Binder design against the BP74 N-terminal domain-containing protein

A loop phenylalanine stands out in the chosen site on the BP74 N-terminal domain-containing protein, beside a strip of mostly nonpolar side chains. A 65-residue minibinder lays its first helix along this strip. All structures and binding changes here are computed, and no measurement has confirmed them.

Target: MSIKKHLTKMLAAPLAFCAATASSAEVAYFEFTDVKPEQTFVIQLTDKAKIQQARDILANGQADFYHVMGYVTPSPAPYNPRWQYHLDTDTISFFEFAIEVCDASMQYVQEHLDEVGGAFLPGNIWCPWSSKLVREVGVPTQE

Starting binder: QNEAEMYEMMEKLFDAYIEILEAELKNGGPPPPPPPFGAGKSPEERLEEAKKMKEMFEKMEKEQQ

Predicted structure:
């Protein structure tokens, strides 16, 4: 008496899955100083190319050549607790030549926030020539 | 691409600055901004320099695109 073994062939549905590579949105924070190295300013970057550019500047020791610029928003940001203003994340760029029209210290900008976007810092554009990118930081939580 | 955004921002800076300098020359309006740029220069000299800087950034932006 032969016992019949049932081989039930389960048809595996073809696994045509495009492994959607999860692209997590990245947020990174960097500090820069000016002429007073104890005064630090925090910027937020969300563009992958700009984040990589900032990391390259630090890794290659290029902070004396590439400086931070962007639009001033005259309100505090949680990640920049030392200052009553911040740079608009989407406007941040790095520049390599002196532009005196948009050059001012962090302290001078804070003391003259009500003047930004008029005769002082036309267009709300700030390009601190003495700015030196110093490190990537974790999420700043407060002063 | 990031360089093009930077040059476009510089163009906007000089557009705003040129408007201020032109208003000063036309109306005898408020003093120009207290920039280190253009110290010891006439308003006319500052205006010409600002126009040249704008043209340079326009050219640089187009070279990146």
């Amino acid at each position: 008496m032969s016992i019949k073994k049932h081989l039930t062939k389960m048809l595996a549905a073809p696994l045509a899955f495009c492994a959607a590579t999860a692209s997590s949105a990245e947020v990174a924070y960097f500090e820069f100083t000016d002429v007073k190295p104890e005064q630090t300013f925090v910027i937020q970057l969300t563009d992958k190319a700009k984040i990589q550019q900032a990391r390259d500047i630090l890794a290659n020791g290029q902070a004396d050549f590439y400086h931070v610029m962007g639009y001033v928003t005259p309100s505090p940001a949680p990640y920049n607790p030392r200052w009553q203003y911040h740079l608009d994340t989407d406007t941040i760029s790095f520049f390599e030549f002196a532009i005196e029209v948009c050059d001012a210290s962090m302290q001078y900008v804070q003391e003259h926030l009500d003047e930004v976007g008029g005769a002082f810092l036309p267009g709300n554009i700030w390009c601190p020539w003495s700015s030196k990118l110093v490190r990537e930081v974790g999420v700043p939580t407060q002063e | 691409q990031n360089e093009a955004e930077m040059y476009e921002m510089m163009e906007k800076l000089f557009d705003a600055y040129i408007e201020i300098l032109e208003a000063e020359l036309k109306n005898g309006g408020p003093p120009p901004p207290p920039p280190p740029f253009g110290a010891g220069k006439s308003p006319e000299e500052r205006l010409e320099e600002a126009k040249k800087m704008k043209e340079m950034f326009e050219k640089m932006e187009k070279e990146q695109q």

Binder M6, Y7 and F57 gather around that phenylalanine, target F97, while binder M9, M10 and L13 cover the stretch from target M69 to I125. The starting binder is the first lead, and each variant is made from the current lead.

Variant 1. Should the binder carry P32K, its affinity is predicted to fall. P32, in the binder's proline-rich loop, only grazes target A119, and the variant cannot be placed reliably. So faint a contact does not explain the loss.

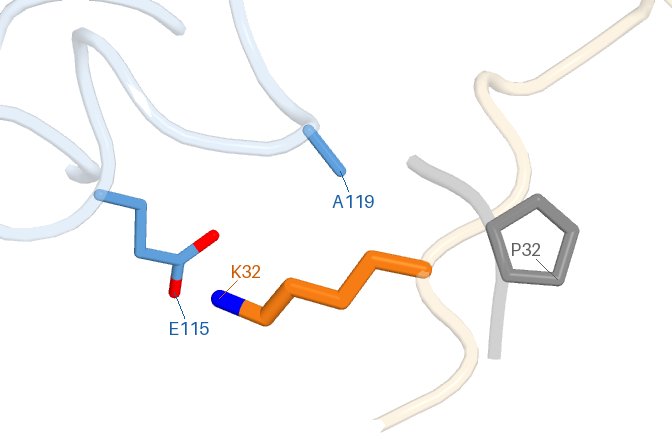
P32K near target E115 and A119, with the old side chain gray, the new one orange and target residues blue. Here and below, any dashes link polar atoms that lie close in one sampled model; the text follows the consensus of the predictions, so the two can differ.

Variant 2. The L13Q, P36A, F37W variant is a weaker predicted binder than the current lead. Helix residue L13 nestles among target V101, C102, P122 and I125, while loop residues P36 and F37 lie by target E100. No dependable pose emerges. A polar amide may suit the leucine's greasy surroundings poorly, though the loop edits could contribute.

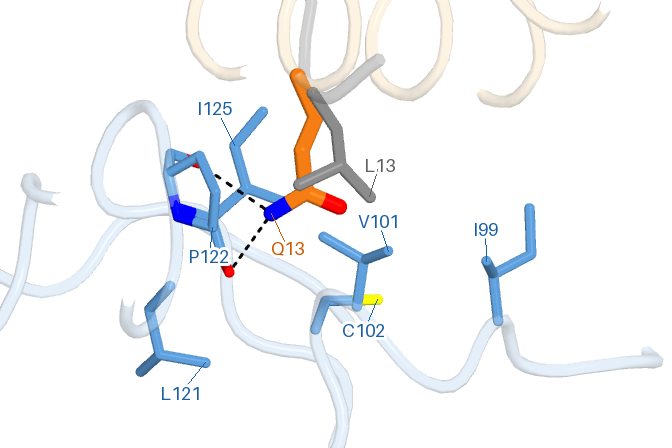
L13Q among target V101, C102, P122 and I125.

Variant 3. L13W, P32A and F37W, applied together, yield a looser binder in the model. The pose is again uncertain. Tryptophan may be too bulky for the leucine's niche, but F37W appears in both this variant and the previous one, so position 13 cannot be singled out.

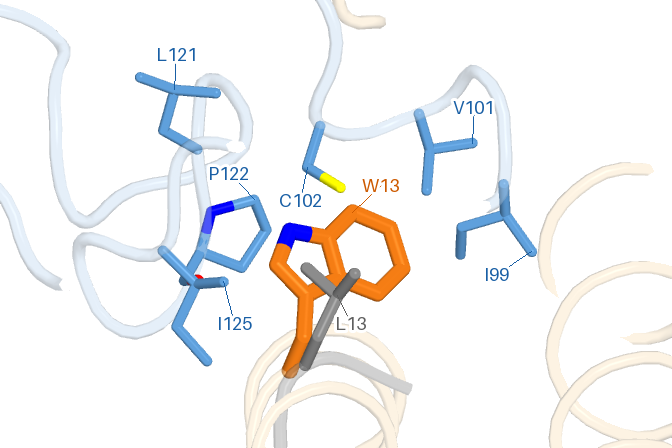
L13W among target V101, C102, P122 and I125.

Variant 4. With M10Q, the binder is expected to bind far less tightly. M10, on the first helix, reaches target M69, F95 and I99, and the variant has no trustworthy pose. Glutamine is similar in length, which suggests that polarity is the problem.

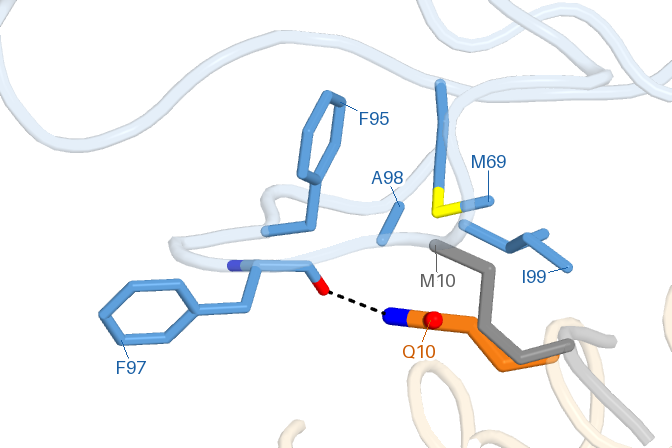
M10Q facing target M69, F95 and I99.

Variant 5. Versus the current lead, M10F with F37Y is predicted to bind better. F10 keeps the methionine's partners and adds target F97, C102 and C127, while Y37 keeps E100 and adds V101. The ring plausibly fills the nonpolar hollow more fully, although the credit may be shared. Both edits carry forward.

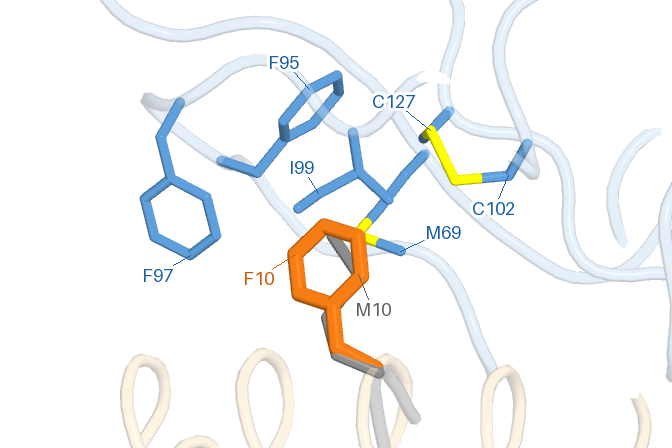
M10F amid target M69, F95, F97, I99, C102 and C127.

Variant 6. Should the binder carry E5Q, P30K and P36S, its predicted affinity will hold roughly steady. On the first helix, E5's salt bridge to target K50 gives way to hydrogen bonds with K50 and the D90 backbone, which may compensate. Neither loop position engages the target, and binder M9 loses target Y71. The lead stays.

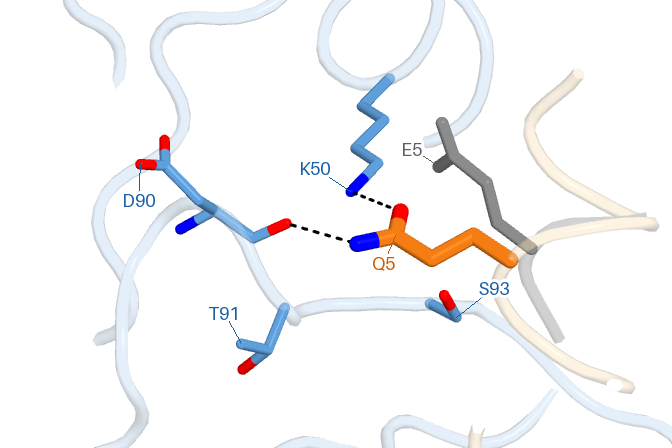
E5Q near target K50 and D90.

Variant 7. The P35Y variant is a stronger predicted binder than the current lead. The loop proline has no lasting contact, whereas tyrosine hydrogen-bonds to target E115 and rests against A119 and F120. Binder Y37 also gains a hydrogen bond to the A119 backbone. Ring and hydroxyl seem to suit this partly polar edge, and Y35 is kept.

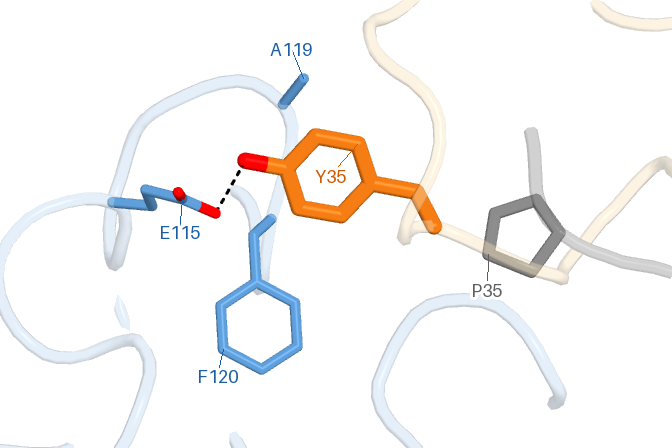
P35Y beside target E115, A119 and F120.

Variant 8. M9S and Y35M, applied together, yield a looser modelled binder. M9 spans target M69, G70, Y71, T91 and I125, but the short serine only skims part of that surface. M35 gives up the tyrosine's contacts and just brushes target Y108. Either loss could account for the result.

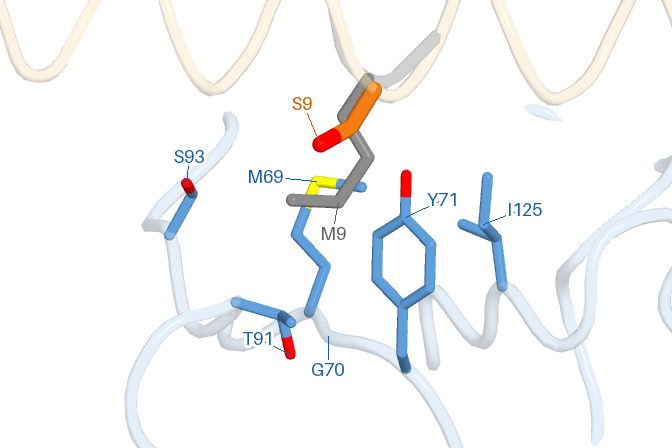
M9S near target M69, Y71, T91 and I125.

Variant 9. With L21A, P32L and P33T, the binder is expected to bind less tightly. Helix position 21 stays clear of the target, and loop residues L32 and T33 only graze A119. The cost may be indirect, since binder F10 loses target C102, and binder Y35 and Y37 both let go of A119.

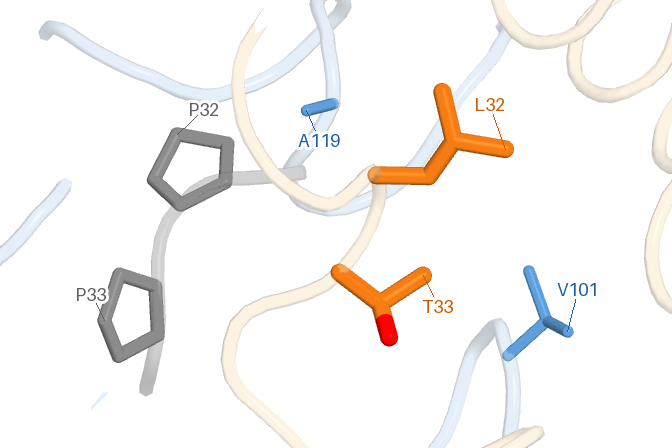
P33T and P32L near target V101 and A119, with the old binder laid onto the new pose.

Variant 10. Versus the current lead, the combination of N2S, P34R and F57H is predicted to bind far worse. N2 hydrogen-bonds to target Q53, P34 has no regular partner, and F57, on the second helix, covers target F97 and I99. The variant cannot be positioned with confidence. A more polar ring at 57 is one plausible cause.

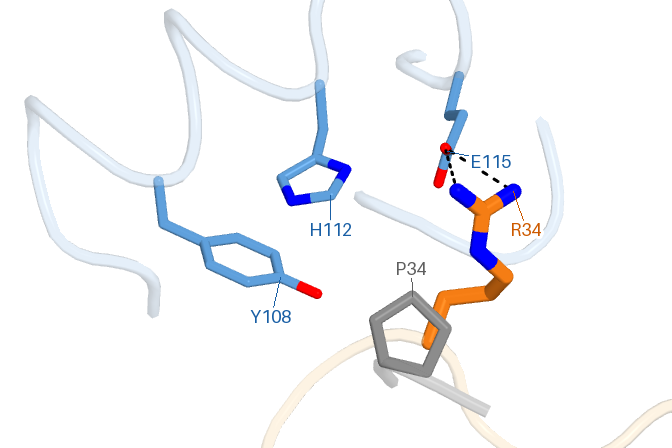
P34R near target Y108, H112 and E115.

Variant 11. Should the binder carry N2Y, M6F and A16F, its predicted affinity will fall sharply. In the lead, these first-helix residues meet target Q53, the F95 and F97 pair, and P122, respectively. The larger rings may crowd that face, but no reliable pose shows where.

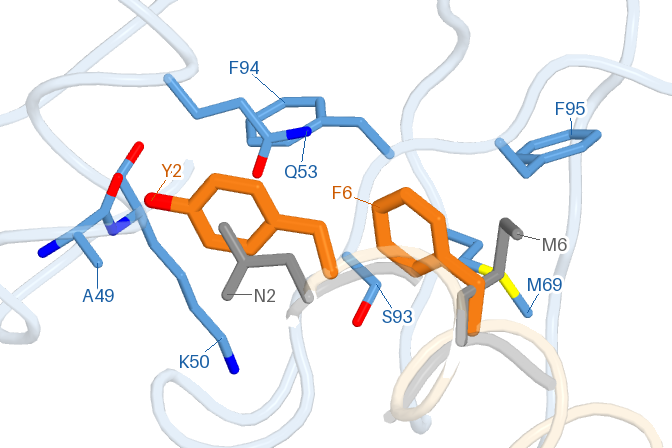
M6F and N2Y near target K50, Q53, S93 and F95, with the variant laid onto the earlier design's pose.

Variant 12. The Y7W variant is a much weaker predicted binder than the current lead. Tryptophan still touches target F97, as tyrosine does, but binder F10 loses target C102 and binder Y35 loses A119 and F120. The larger ring may disturb how the helix sits, though similar losses accompany milder outcomes and cannot alone explain this one.

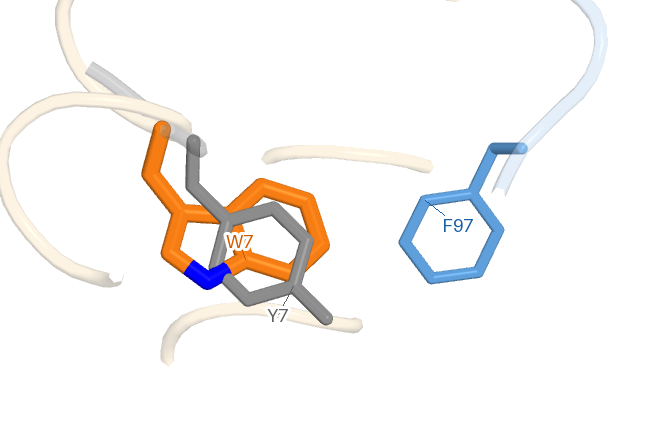
Y7W against target F97.

Variant 13. M9Y and Y37M, applied together, yield a far looser binder in the model. Y9 retains target M69 and Y71, adds F95 and hydrogen-bonds to the T91 backbone, but loses G70 and I125. M37 keeps only target E100. The pose shifts, parting binder Y7 from target F97 and binder F10 from F95, so the new contacts apparently fail to repay the disruption.

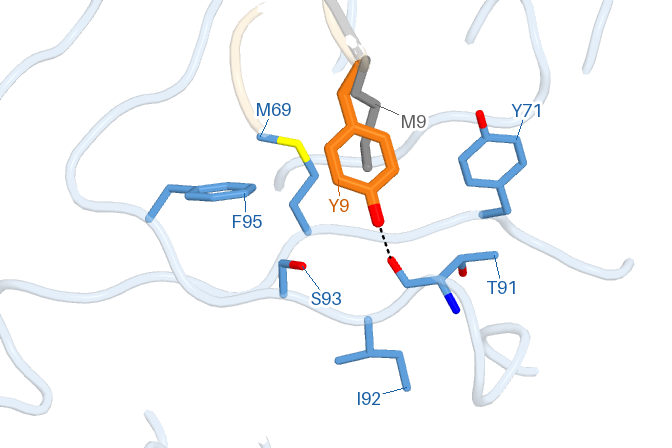
M9Y near target M69, Y71, T91 and F95, with the old binder laid onto the new pose.

Variant 14. With I20V, P32L and E61K, the binder is expected to bind more tightly. The shorter V20, on the first helix, keeps target A119 but leaves G118 and P122. L32 still only grazes A119, and K61, on the second helix, stays off the target. Binder P33 takes over A119 and F120 from Y35, and F10 loses target C102. These exchanges do not clearly explain the gain. All three edits carry forward.

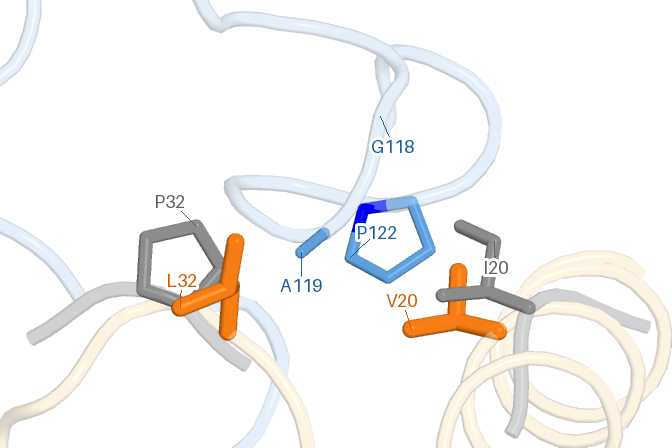
I20V and P32L near target G118, A119 and P122.

Variant 15. Versus the current lead, E5Y with F57P is predicted to bind far worse. The edits remove the salt bridge to target K50 and the ring covering F97 and I99, and no credible pose results. Since variant 6 tolerates losing that bridge, likelier causes are tyrosine's bulk or a proline that distorts the second helix.

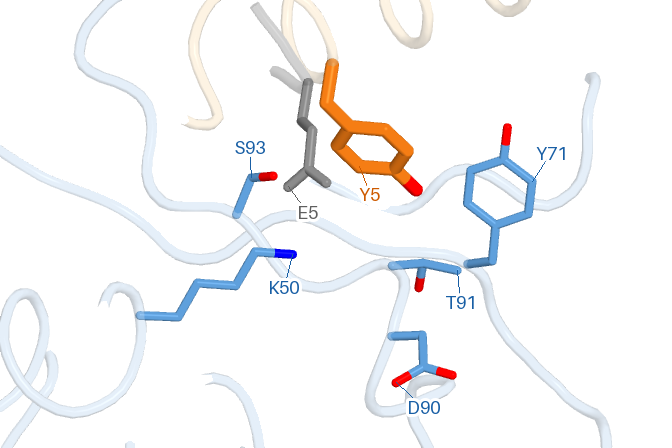
E5Y near target K50, Y71 and D90.

Variant 16. Should the binder carry N2D, L13F and Y37R, its predicted affinity will drop steeply. D2 loses the hydrogen bond to target Q53, F13 keeps the leucine's partners, and R37 trades target V101 for a salt bridge with D103. The contacts change too little to explain so large a drop.

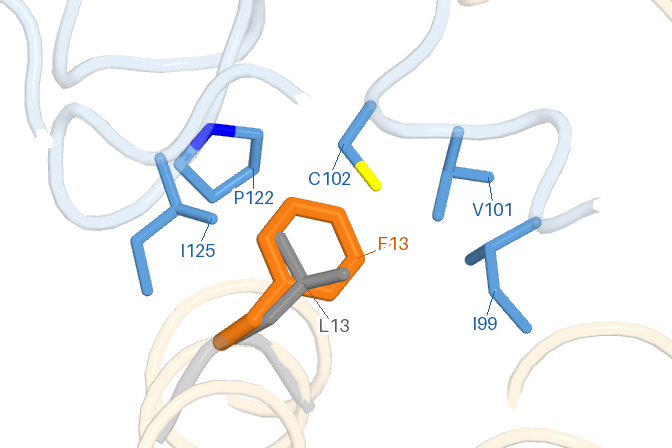
L13F among target V101, C102, P122 and I125.

Variant 17. The F10R, F14L variant is a far weaker predicted binder than the current lead. F10 occupies the hollow lined by target M69, F95, F97, I99 and C127, and F14 covers I99 and V101. The pose is unresolved. Burying a charge at 10 is probably costly, consistent with M10Q, although the smaller L14 may contribute.

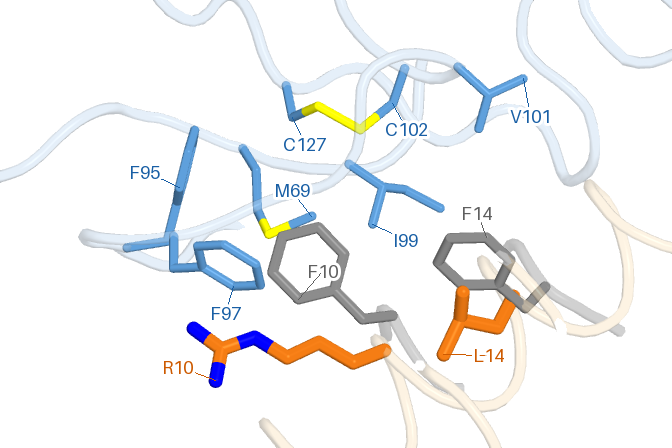
F10R and F14L by target M69, F95, F97, I99 and V101.

Variant 18. Q1N and N2L, applied together, yield a tighter modelled binder. Position 1 stays off the target. L2 replaces the hydrogen bond to target Q53 with packing against A49, K50 and Q53, presumably using their carbon-rich parts. Binder M6 gains target S93, while binder P33 loses F120. Both edits are kept.

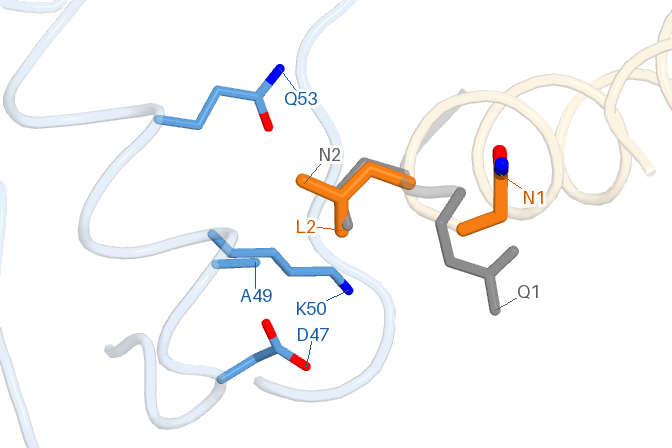
N2L and Q1N near target A49, K50 and Q53.

Variant 18 is the best design overall, carrying Q1N, N2L, M10F, I20V, P32L, P35Y, F37Y and E61K. It is predicted to bind far better than the starting binder, with a confidently modelled interface.

Final binder: NLEAEMYEMFEKLFDAYIEVLEAELKNGGPPLPPYPYGAGKSPEERLEEAKKMKEMFEKMKKEQQ

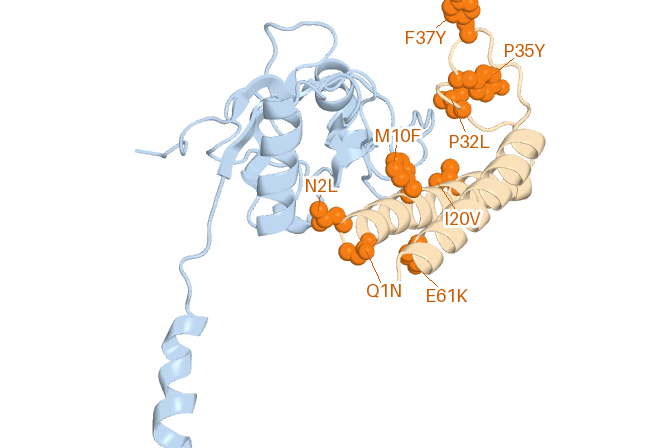
The final complex, with the target pale blue, the binder pale orange and side chains that differ from the start as orange spheres.

The predictions favor a helix with a well-fitted nonpolar face. At its centre, binder F10 fills the hollow around target M69, F95 and I99, flanked by a flexible methionine at 9 and a leucine at 13. Binder M6, Y7 and F57 surround target F97, while F14 and Y17 cover V101. Small A16 and V20 sit by target P122 and A119. At the other end, leucine suits position 2, and glutamate or glutamine at 5 can engage target K50. Tyrosines at 35 and 37 arrive with predicted gains, but neither holds a steady contact in the final model, so the loop is a less certain anchor.

The predictions argue most clearly against a polar side chain at 10, tryptophan at 7 and lysine at 32. Replacing M9, L13 or F57, or adding rings at 5, 6 or 16, also fares poorly, though only ever alongside other edits.